# Shaping a nanobody against a glycine reductase complex protein

The target, a glycine reductase complex protein from Vescimonas: MYLIVTNNPMAAKEFAGQGEVRLYPEDTYREILVRARDLVYIGHRLCNHPLYGSLRPHETPYRTVVLSDRPQTPDEEECLIMSEAITRIDTFTPPDRAKMPQRILEDYQMIDCSLVRNTFAF

The starting binder, a nanobody (VHH): QVQLQESGGGSVQPGGSLTLSCAASGYGYRIEAMGWFRQAPGKENEGVAAINSYVGFTTYADSVKGRFTISRDNAKDTVYLRMNSLKPEDTAIYYCASLATSVSTGRVGLYWGQGTQVTVSS

The two are predicted to dock like this:
């Protein structure tokens, strides 16, 4: 089972069977990354890459991070991965969710789910 | 490099309280999060609580939720762990740790204090 941190309500619904979902629908994607980094810092293992391997991770307002459901000894390398992801996203101007039509937000929610889904295929 | 100074450890009877403090010092680094970890005899190091510098999000291990409170003095780079309702299982060496980024290189590191003993016994 997993601990899933997301601002995407579609991901919260789709992945509810995979473990505990912590939905923060008003968070920016940066706030989601910071929450996930702090959970990794306290010992949760990182189960997906926080930027999904995307060249343009800032184009979507949504982020979903998958973690182990229980903390262990903190892993410095995974803390580095999370911190570097935050630094990288900070080099871009974030999207303004308030100016996006609902249908576009739903498309980004679906894309976010599709990028996370491979985490659970194995 | 970041230097961490813990204080406040000691012995207390079950049901008692202690407050730990940790002061961070150093220049050329940005503190991203500070937290408390503990290692009981014969057990692995485990995360207890963390607080970040971004918006002050707090994170707790399930075993201490409702009993321990982490807080931060924003002016002093000092964090506190108020431990209430202490149990013999809380007996451990408690370490302060900091997740910090070098301003000059952008590299993140995990920095540890020396530890302070907390003993809960009759």
């Amino acid at each position: 089972m997993y601990l899933i941190v997301t601002n995407n309500p579609m991901a919260a619904k789709e992945f509810a069977g995979q473990g505990e979902v912590r939905l923060y629908p008003e968070d920016t994607y940066r706030e989601i990354l910071v929450r996930a980094r702090d959970l990794v810092y306290i010992g949760h293992r990182l189960c997906n890459h926080p930027l999904y391997g995307s060249l343009r991770p800032h184009e979507t307002p949504y982020r979903t991070v998958v973690l182990s459901d229980r903390p262990q000894t903190p892993d410095e390398e995974e803390c580095l991965i999370m911190s570097e992801a935050i630094t990288r996203i900070d080099t871009f101007t974030p999207p303004d969710r308030a100016k996006m039509p609902q249908r576009i937000l739903e498309d980004y929610q679906m894309i976010d789910c599709s990028l996370v889904r491979n985490t659970f295929a194995f | 490099q970041v230097q961490l100074q813990e204080s406040g450890g000691g012995s207390v009877q079950p049901g008692g309280s202690l407050t730990l403090s940790c002061a961070a010092s150093g220049y050329g680094y940005r503190i991203e999060a500070m937290g408390w970890f503990r290692q009981a005899p014969g057990k692995e190091n485990e995360g207890v609580a963390a607080i970040n510098s971004y918006v002050g999000f707090t994170t707790y291990a399930d075993s201490v939720k409702g009993r321990f409170t982490i807080s931060r003095d924003n002016a002093k780079d000092t964090v506190y762990l108020r431990m209430n309702s202490l149990k013999p299982e809380d007996t451990a060496i408690y370490y302060c740790a900091s997740l910090a980024t070098s301003v000059s290189t952008g590299r993140v590191g995990l920095y540890w204090g020396q530890g302070t003993q907390v003993t809960v016994s009759s």

The site is largely helical. One target helix presents charged Arg37 and Asp38 beside Val34, Tyr41 and Ile42. Another supplies target Glu76, Cys79 and Leu80, next to a loop running from Pro71 to Pro74.

All structures and outcomes here are computed predictions, so experiments might show different effects on binding. Numbering is sequential along each chain and follows no antibody scheme. Below, residues belong to the binder unless marked as the target's. Each mutant is made from and compared with the template, the best design so far.

## CDR1 and CDR3 around target Tyr41

Q: What does Ala33Ser/Ser102Asp do to the starting design?

A: It is predicted to be beneficial and becomes the template. In CDR1, Ala33 simply rests against target Tyr41. Serine keeps that contact and, with its small polar side chain, also hydrogen bonds to target Arg37 and Asp38. Elsewhere, Ser98 gains a backbone hydrogen bond to target Tyr41, and Trp112 meets target Pro74. Position 102 has no lasting contact before or after, so Ser33 is the likelier contributor, though it is not tested alone.

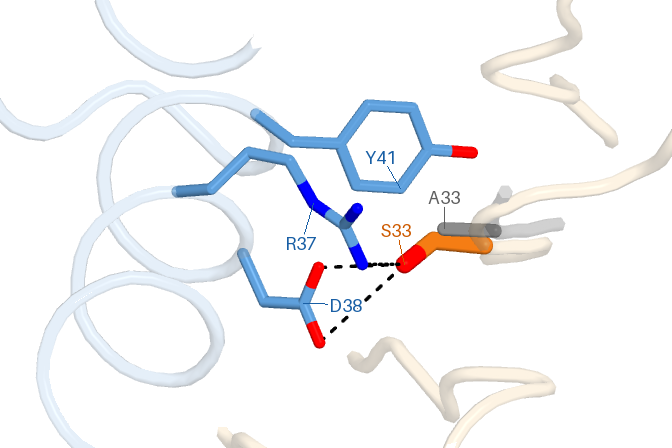
Ala33Ser beside target Arg37, Asp38 and Tyr41, with the old side chain gray, the new one orange and the target's residues blue. Throughout, dashed lines are the polar contacts of just the one model drawn; the discussion ignores those that don't recur across predictions.

Q: How does Glu32Val fare?

A: A large loss is predicted. Glu32 forms a salt bridge and a backbone hydrogen bond with target Arg37, whereas the valine mutant cannot be placed reliably on the target. Losing the charge pair may contribute, as may valine's branched shape.

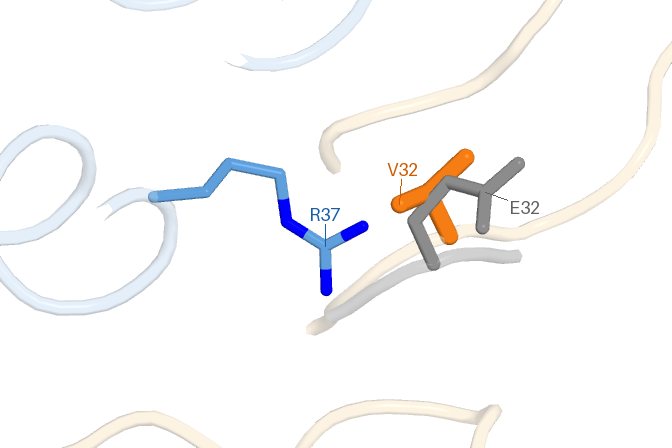
Glu32Val beside target Arg37.

Q: What about Ala97Ile, at the base of CDR3?

A: It is predicted to be deleterious, so alanine stays. Isoleucine preserves the backbone hydrogen bond to target Tyr41 and adds packing against that residue. These contacts do not explain the loss, though the extra bulk may fit poorly within the nanobody.

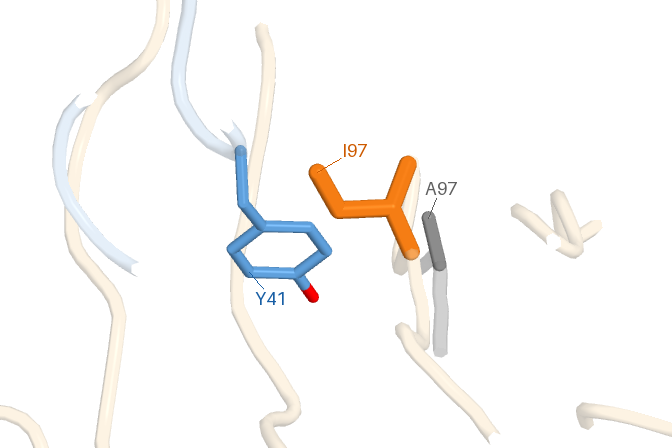
Ala97Ile beside target Tyr41.

Q: What comes of Glu32Pro/Ser33Ile/Leu110Met?

A: The combination is predicted to be neutral and is not kept. Pro32 only grazes target Arg37, Ile33 trades serine's hydrogen bonds for packing against target Asp38 and Tyr41, and Met110 meets target Tyr41 and Glu76 as leucine does. In CDR2, Tyr54 gains a hydrogen bond to target Glu31, while it and Phe57 shed some packing. The Glu32 salt bridge is thus dispensable in this setting, so charge alone may not explain the valine result.

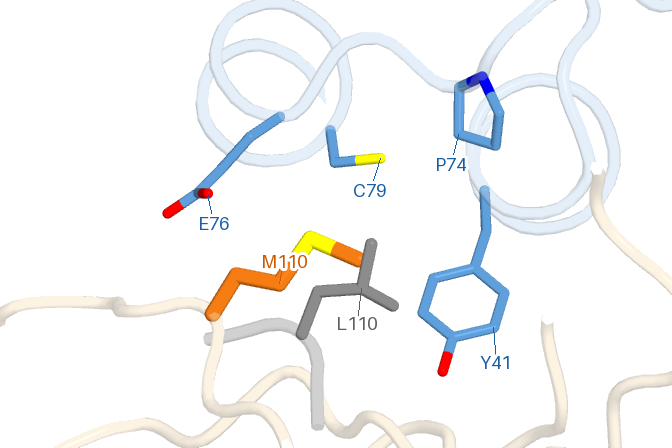
Leu110Met among target Tyr41, Pro74, Glu76 and Cys79.

## CDR2 along the target helix

Q: What is the effect of Asn52Arg?

A: It is predicted to be strongly deleterious. Asn52 hydrogen bonds to target Asp38, and with arginine no dependable complex emerges. Although arginine could in principle pair with that aspartate, target Arg37 is adjacent, so repulsion or crowding is a plausible cause.

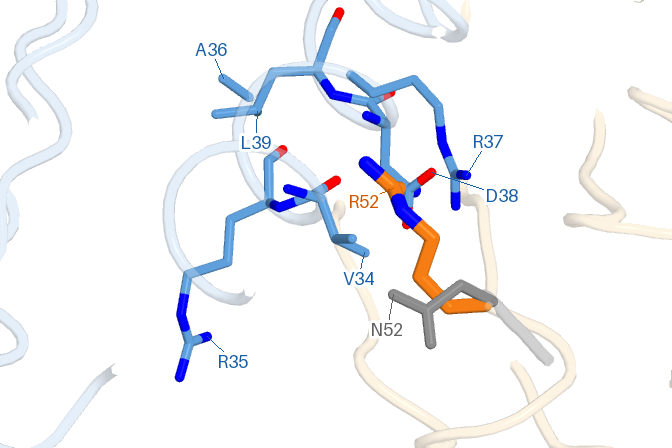
Asn52Arg laid onto the template's pose, near target Val34, Arg37 and Asp38.

Q: How does Phe57Tyr/Val108Leu compare with the template?

A: The pair brings a large predicted loss. Phe57 lies against target Glu31 and Arg35, while tyrosine keeps only the latter, and Tyr54 loses target Arg30. In CDR3, Leu108 extends valine's contact with target Ser83 to target Cys79 and Leu80. The thinner CDR2 packing casts suspicion on Tyr57, without isolating it.

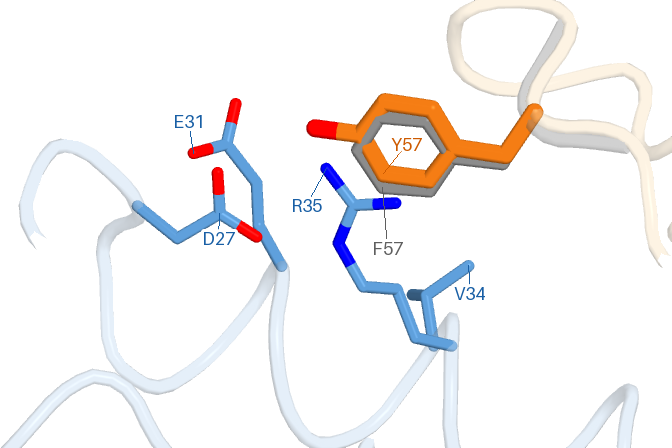
Phe57Tyr near target Glu31, Val34 and Arg35.

## Position 35 and the surrounding loops

Q: What happens with Met34Gln/Gly35Asn?

A: This mutant is predicted to be strongly deleterious, and its placement is uncertain. In the template, Met34 only brushes target Tyr41, while Gly35 makes a backbone hydrogen bond to it. A side chain at 35 may take space the tyrosine needs, and polar glutamine may disturb a position that usually faces the nanobody's core.

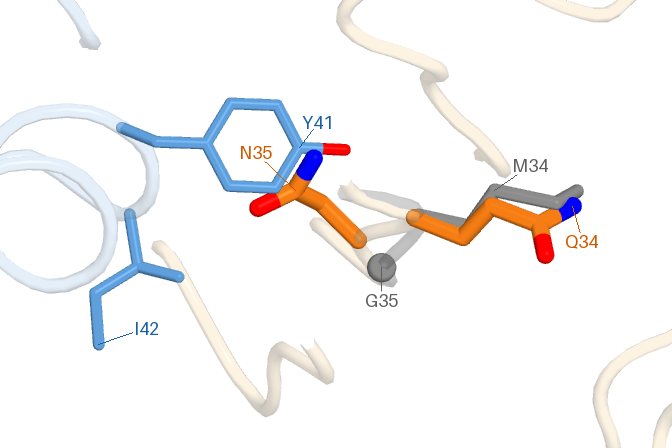
Gly35Asn and Met34Gln laid onto the template's pose, beside target Tyr41 and Ile42.

Q: And Gly35Phe/Asn52Lys/Thr59Phe?

A: Again the predicted loss is large, with no trustworthy pose. The original residues engage target Tyr41 through Gly35, target Asp38 through Asn52, and target Leu39 and Ile42 through Thr59. Every replacement is bigger, and lysine would bring positive charge near target Arg37, so any of them could be responsible.

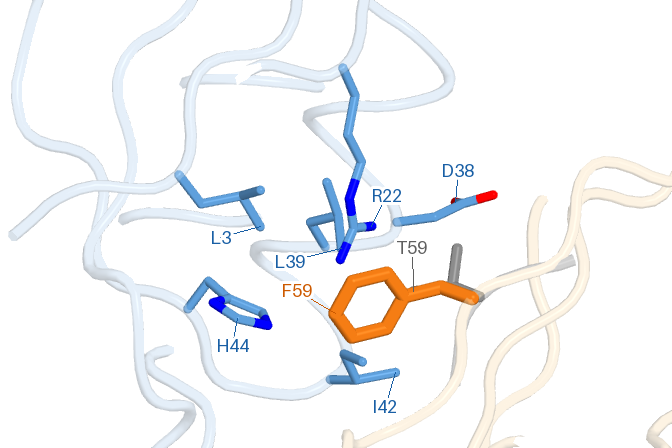
Thr59Phe laid onto the template's pose, near target Asp38, Leu39 and Ile42.

Q: Where does Gly35Tyr/Ser98Lys/Leu99Phe/Leu110Phe lead?

A: It leads to a large predicted loss and an unsettled binding mode. All four original residues contact target Tyr41, with Leu99 also reaching target Cys79 and Leu110 target Glu76. The added rings may overcrowd this region. Each mutant that replaces Gly35 fares badly, which suggests a need for space there, although none changes it alone.

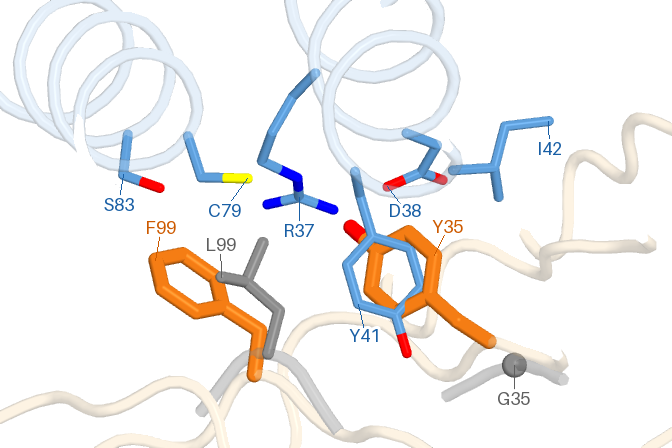
Leu99Phe and Gly35Tyr laid onto the template's pose, around target Arg37, Tyr41 and Cys79.

## CDR3 and CDR2 across both target helices

Q: What does Met34Ile/Val108Leu/Gly109Ser do?

A: It gives a predicted gain, and all three mutations enter the template. Leu108 reaches beyond valine's contact with target Ser83 to the hydrophobic target Cys79 and Leu80, a natural match for a longer aliphatic chain. Like their predecessors, Ile34 and Ser109 only skim target Tyr41 and Glu76, respectively. Leu110 gains a backbone hydrogen bond to target Glu76, while Trp112 leaves target Pro74. Since Leu108 is tolerated here, Tyr57 looks more likely to explain the earlier loss.

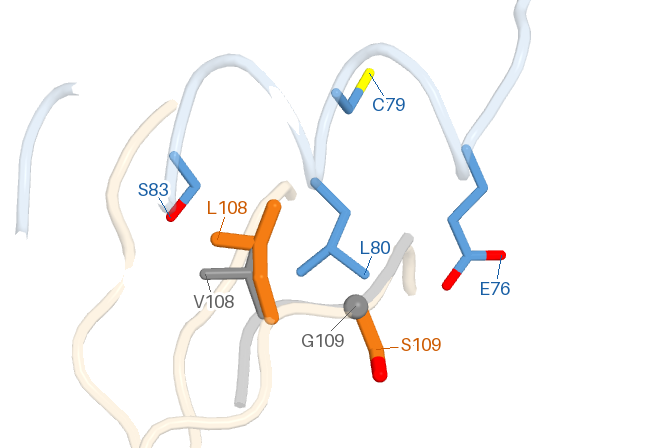
Val108Leu and Gly109Ser beside target Glu76, Cys79, Leu80 and Ser83.

Q: What follows from Phe57Arg?

A: This single mutation is predicted to be beneficial and is carried forward. Where phenylalanine leans on target Glu31 and Arg35, arginine lies against target Val34 and forms a salt bridge with target Asp38, apparently outweighing its closeness to the positive target Arg37. The pose also shifts. Ser33 and Gly35 lose their hydrogen bonds, while framework Glu44, Asn45 and Gly47 gain ones to target Gln72, Thr73 and Pro71, respectively, so the benefit may extend beyond the new side chain.

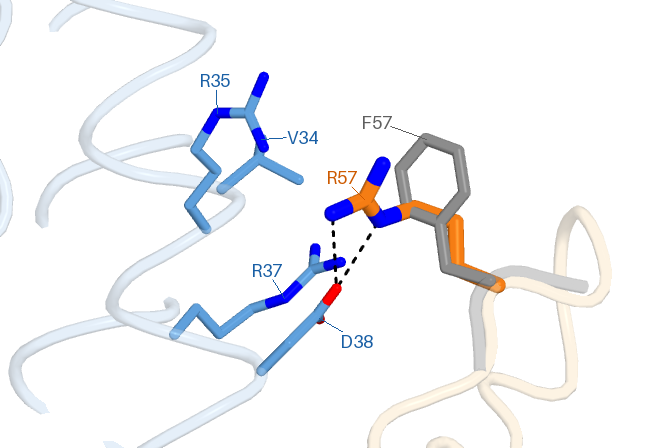
Phe57Arg, with the old binder laid onto the new pose, near target Val34, Arg35, Arg37 and Asp38.

Q: How does Ser33Glu/Leu99Val/Leu108Asp/Ser109Glu fare?

A: It is predicted to be strongly deleterious and yields no reliable complex. In the template, Ser33 and Leu99 touch target Tyr41, Leu99 and Leu108 cover target Cys79, and Leu108 meets target Leu80. Valine and aspartate would probably weaken this hydrophobic cover, and Glu109 could repel target Glu76.

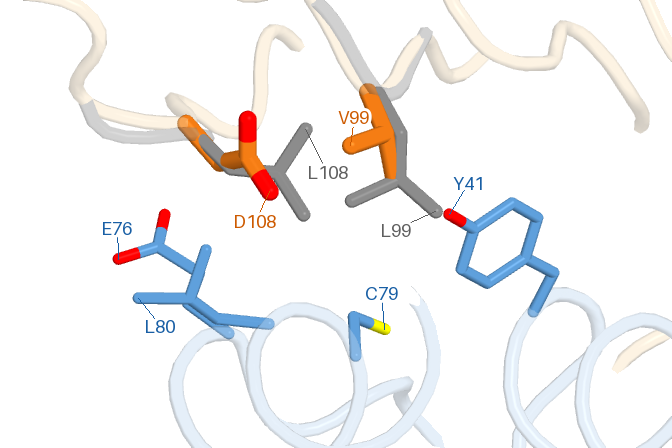
Leu108Asp and Leu99Val laid onto the template's pose, near target Tyr41, Cys79 and Leu80.

Q: What about Asn52Tyr/Arg57Glu/Leu108Ile?

A: The prediction is a large loss, with no clear pose. Glu57 would replace the salt bridge to target Asp38 with a meeting of like charges, and Tyr52 adds bulk where asparagine lightly touches target Arg37 and Asp38. Ile108, still hydrophobic opposite target Cys79 and Leu80, seems the mildest change.

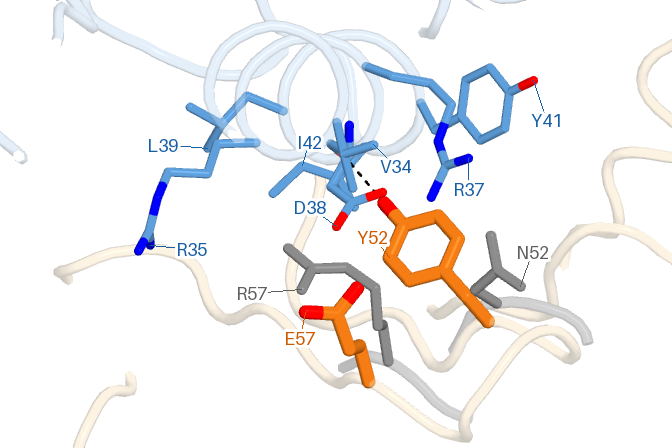
Arg57Glu and Asn52Tyr near target Val34, Arg37 and Asp38.

Q: What is the effect of Tyr29Phe/Asn52Glu/Tyr54Glu/Leu108Ile?

A: A gain is predicted, making this the template. Asn52 has only marginal contacts and Tyr54 no stable one, but each glutamate forms a salt bridge with target Arg37. Ile108 retains leucine's contacts with target Cys79 and Leu80, position 29 stays off the interface, and Glu32 settles against target Tyr41. Charge pairing is the likeliest explanation and fits the losses with arginine or lysine at 52, though the mutations are not separated.

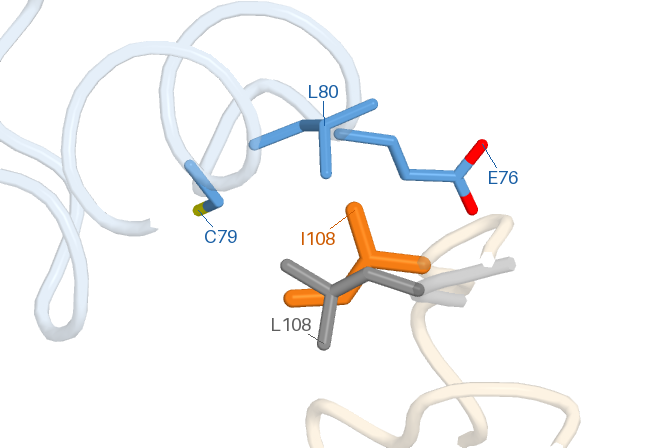
Leu108Ile beside target Glu76, Cys79 and Leu80.

Q: What happens with Ala50Lys/Ile108Leu?

A: The pair is predicted to be strongly deleterious and is dropped. Its placement is unresolved. Leucine at 108 already suits target Cys79 and Leu80 in earlier templates, which points toward Lys50. Alanine there just reaches target Ile42, and a long, charged chain may fit poorly beside that hydrophobic residue.

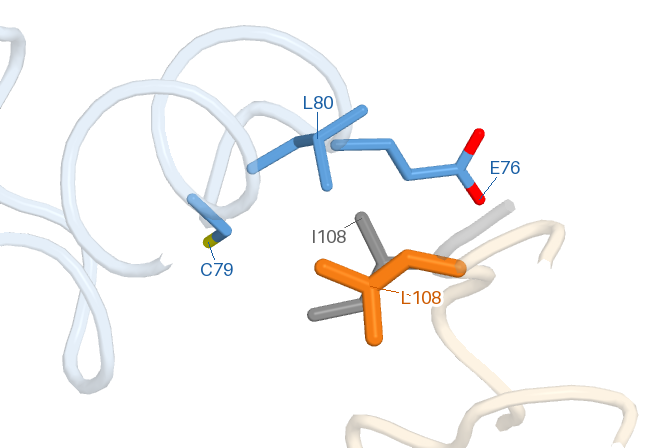
Ile108Leu laid onto the template's pose, beside target Glu76, Cys79 and Leu80.

## The whole interface

The best design, a large predicted gain over the start, is: QVQLQESGGGSVQPGGSLTLSCAASGYGFRIESIGWFRQAPGKENEGVAAIESEVGRTTYADSVKGRFTISRDNAKDTVYLRMNSLKPEDTAIYYCASLATDVSTGRISLYWGQGTQVTVSS

It carries Tyr29Phe/Ala33Ser/Met34Ile/Asn52Glu/Tyr54Glu/Phe57Arg/Ser102Asp/Val108Ile/Gly109Ser, and its interface is modelled with confidence.

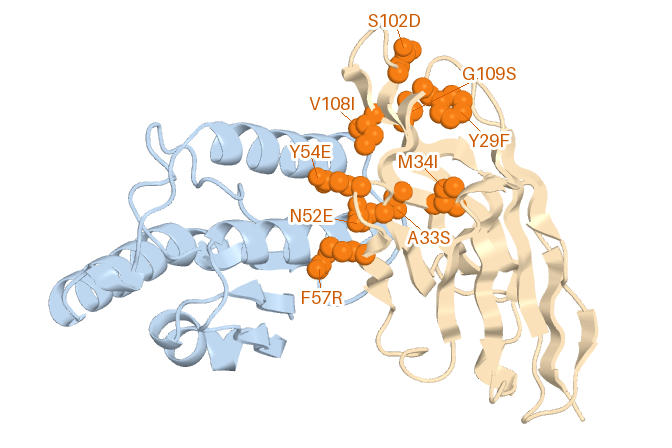
The final complex, with the target pale blue, the binder pale orange and side chains that differ from the start as orange spheres.

The predictions favor a CDR2 that complements the target's adjacent charges, with glutamates at 52 and 54 for target Arg37 and arginine at 57 for target Asp38. Around target Tyr41, they favor keeping Glu32 and small residues at 33, 35 and 97. Aliphatic Leu99 and leucine or isoleucine at 108 suit the patch at target Cys79 and Leu80, while Leu110 holds target Pro74 and Glu76. The framework also takes part: Phe37 meets target Ile42 and Pro74, Asn45 and Gly47 hydrogen bond to the target loop, and Asp62 pairs with target Arg22.

Single mutants argue against Val32, Ile97 and Arg52. With less certainty, combined mutants argue against replacing Gly35, lysine at 50, tyrosine or glutamate at 57, and acidic residues at 108 and 109.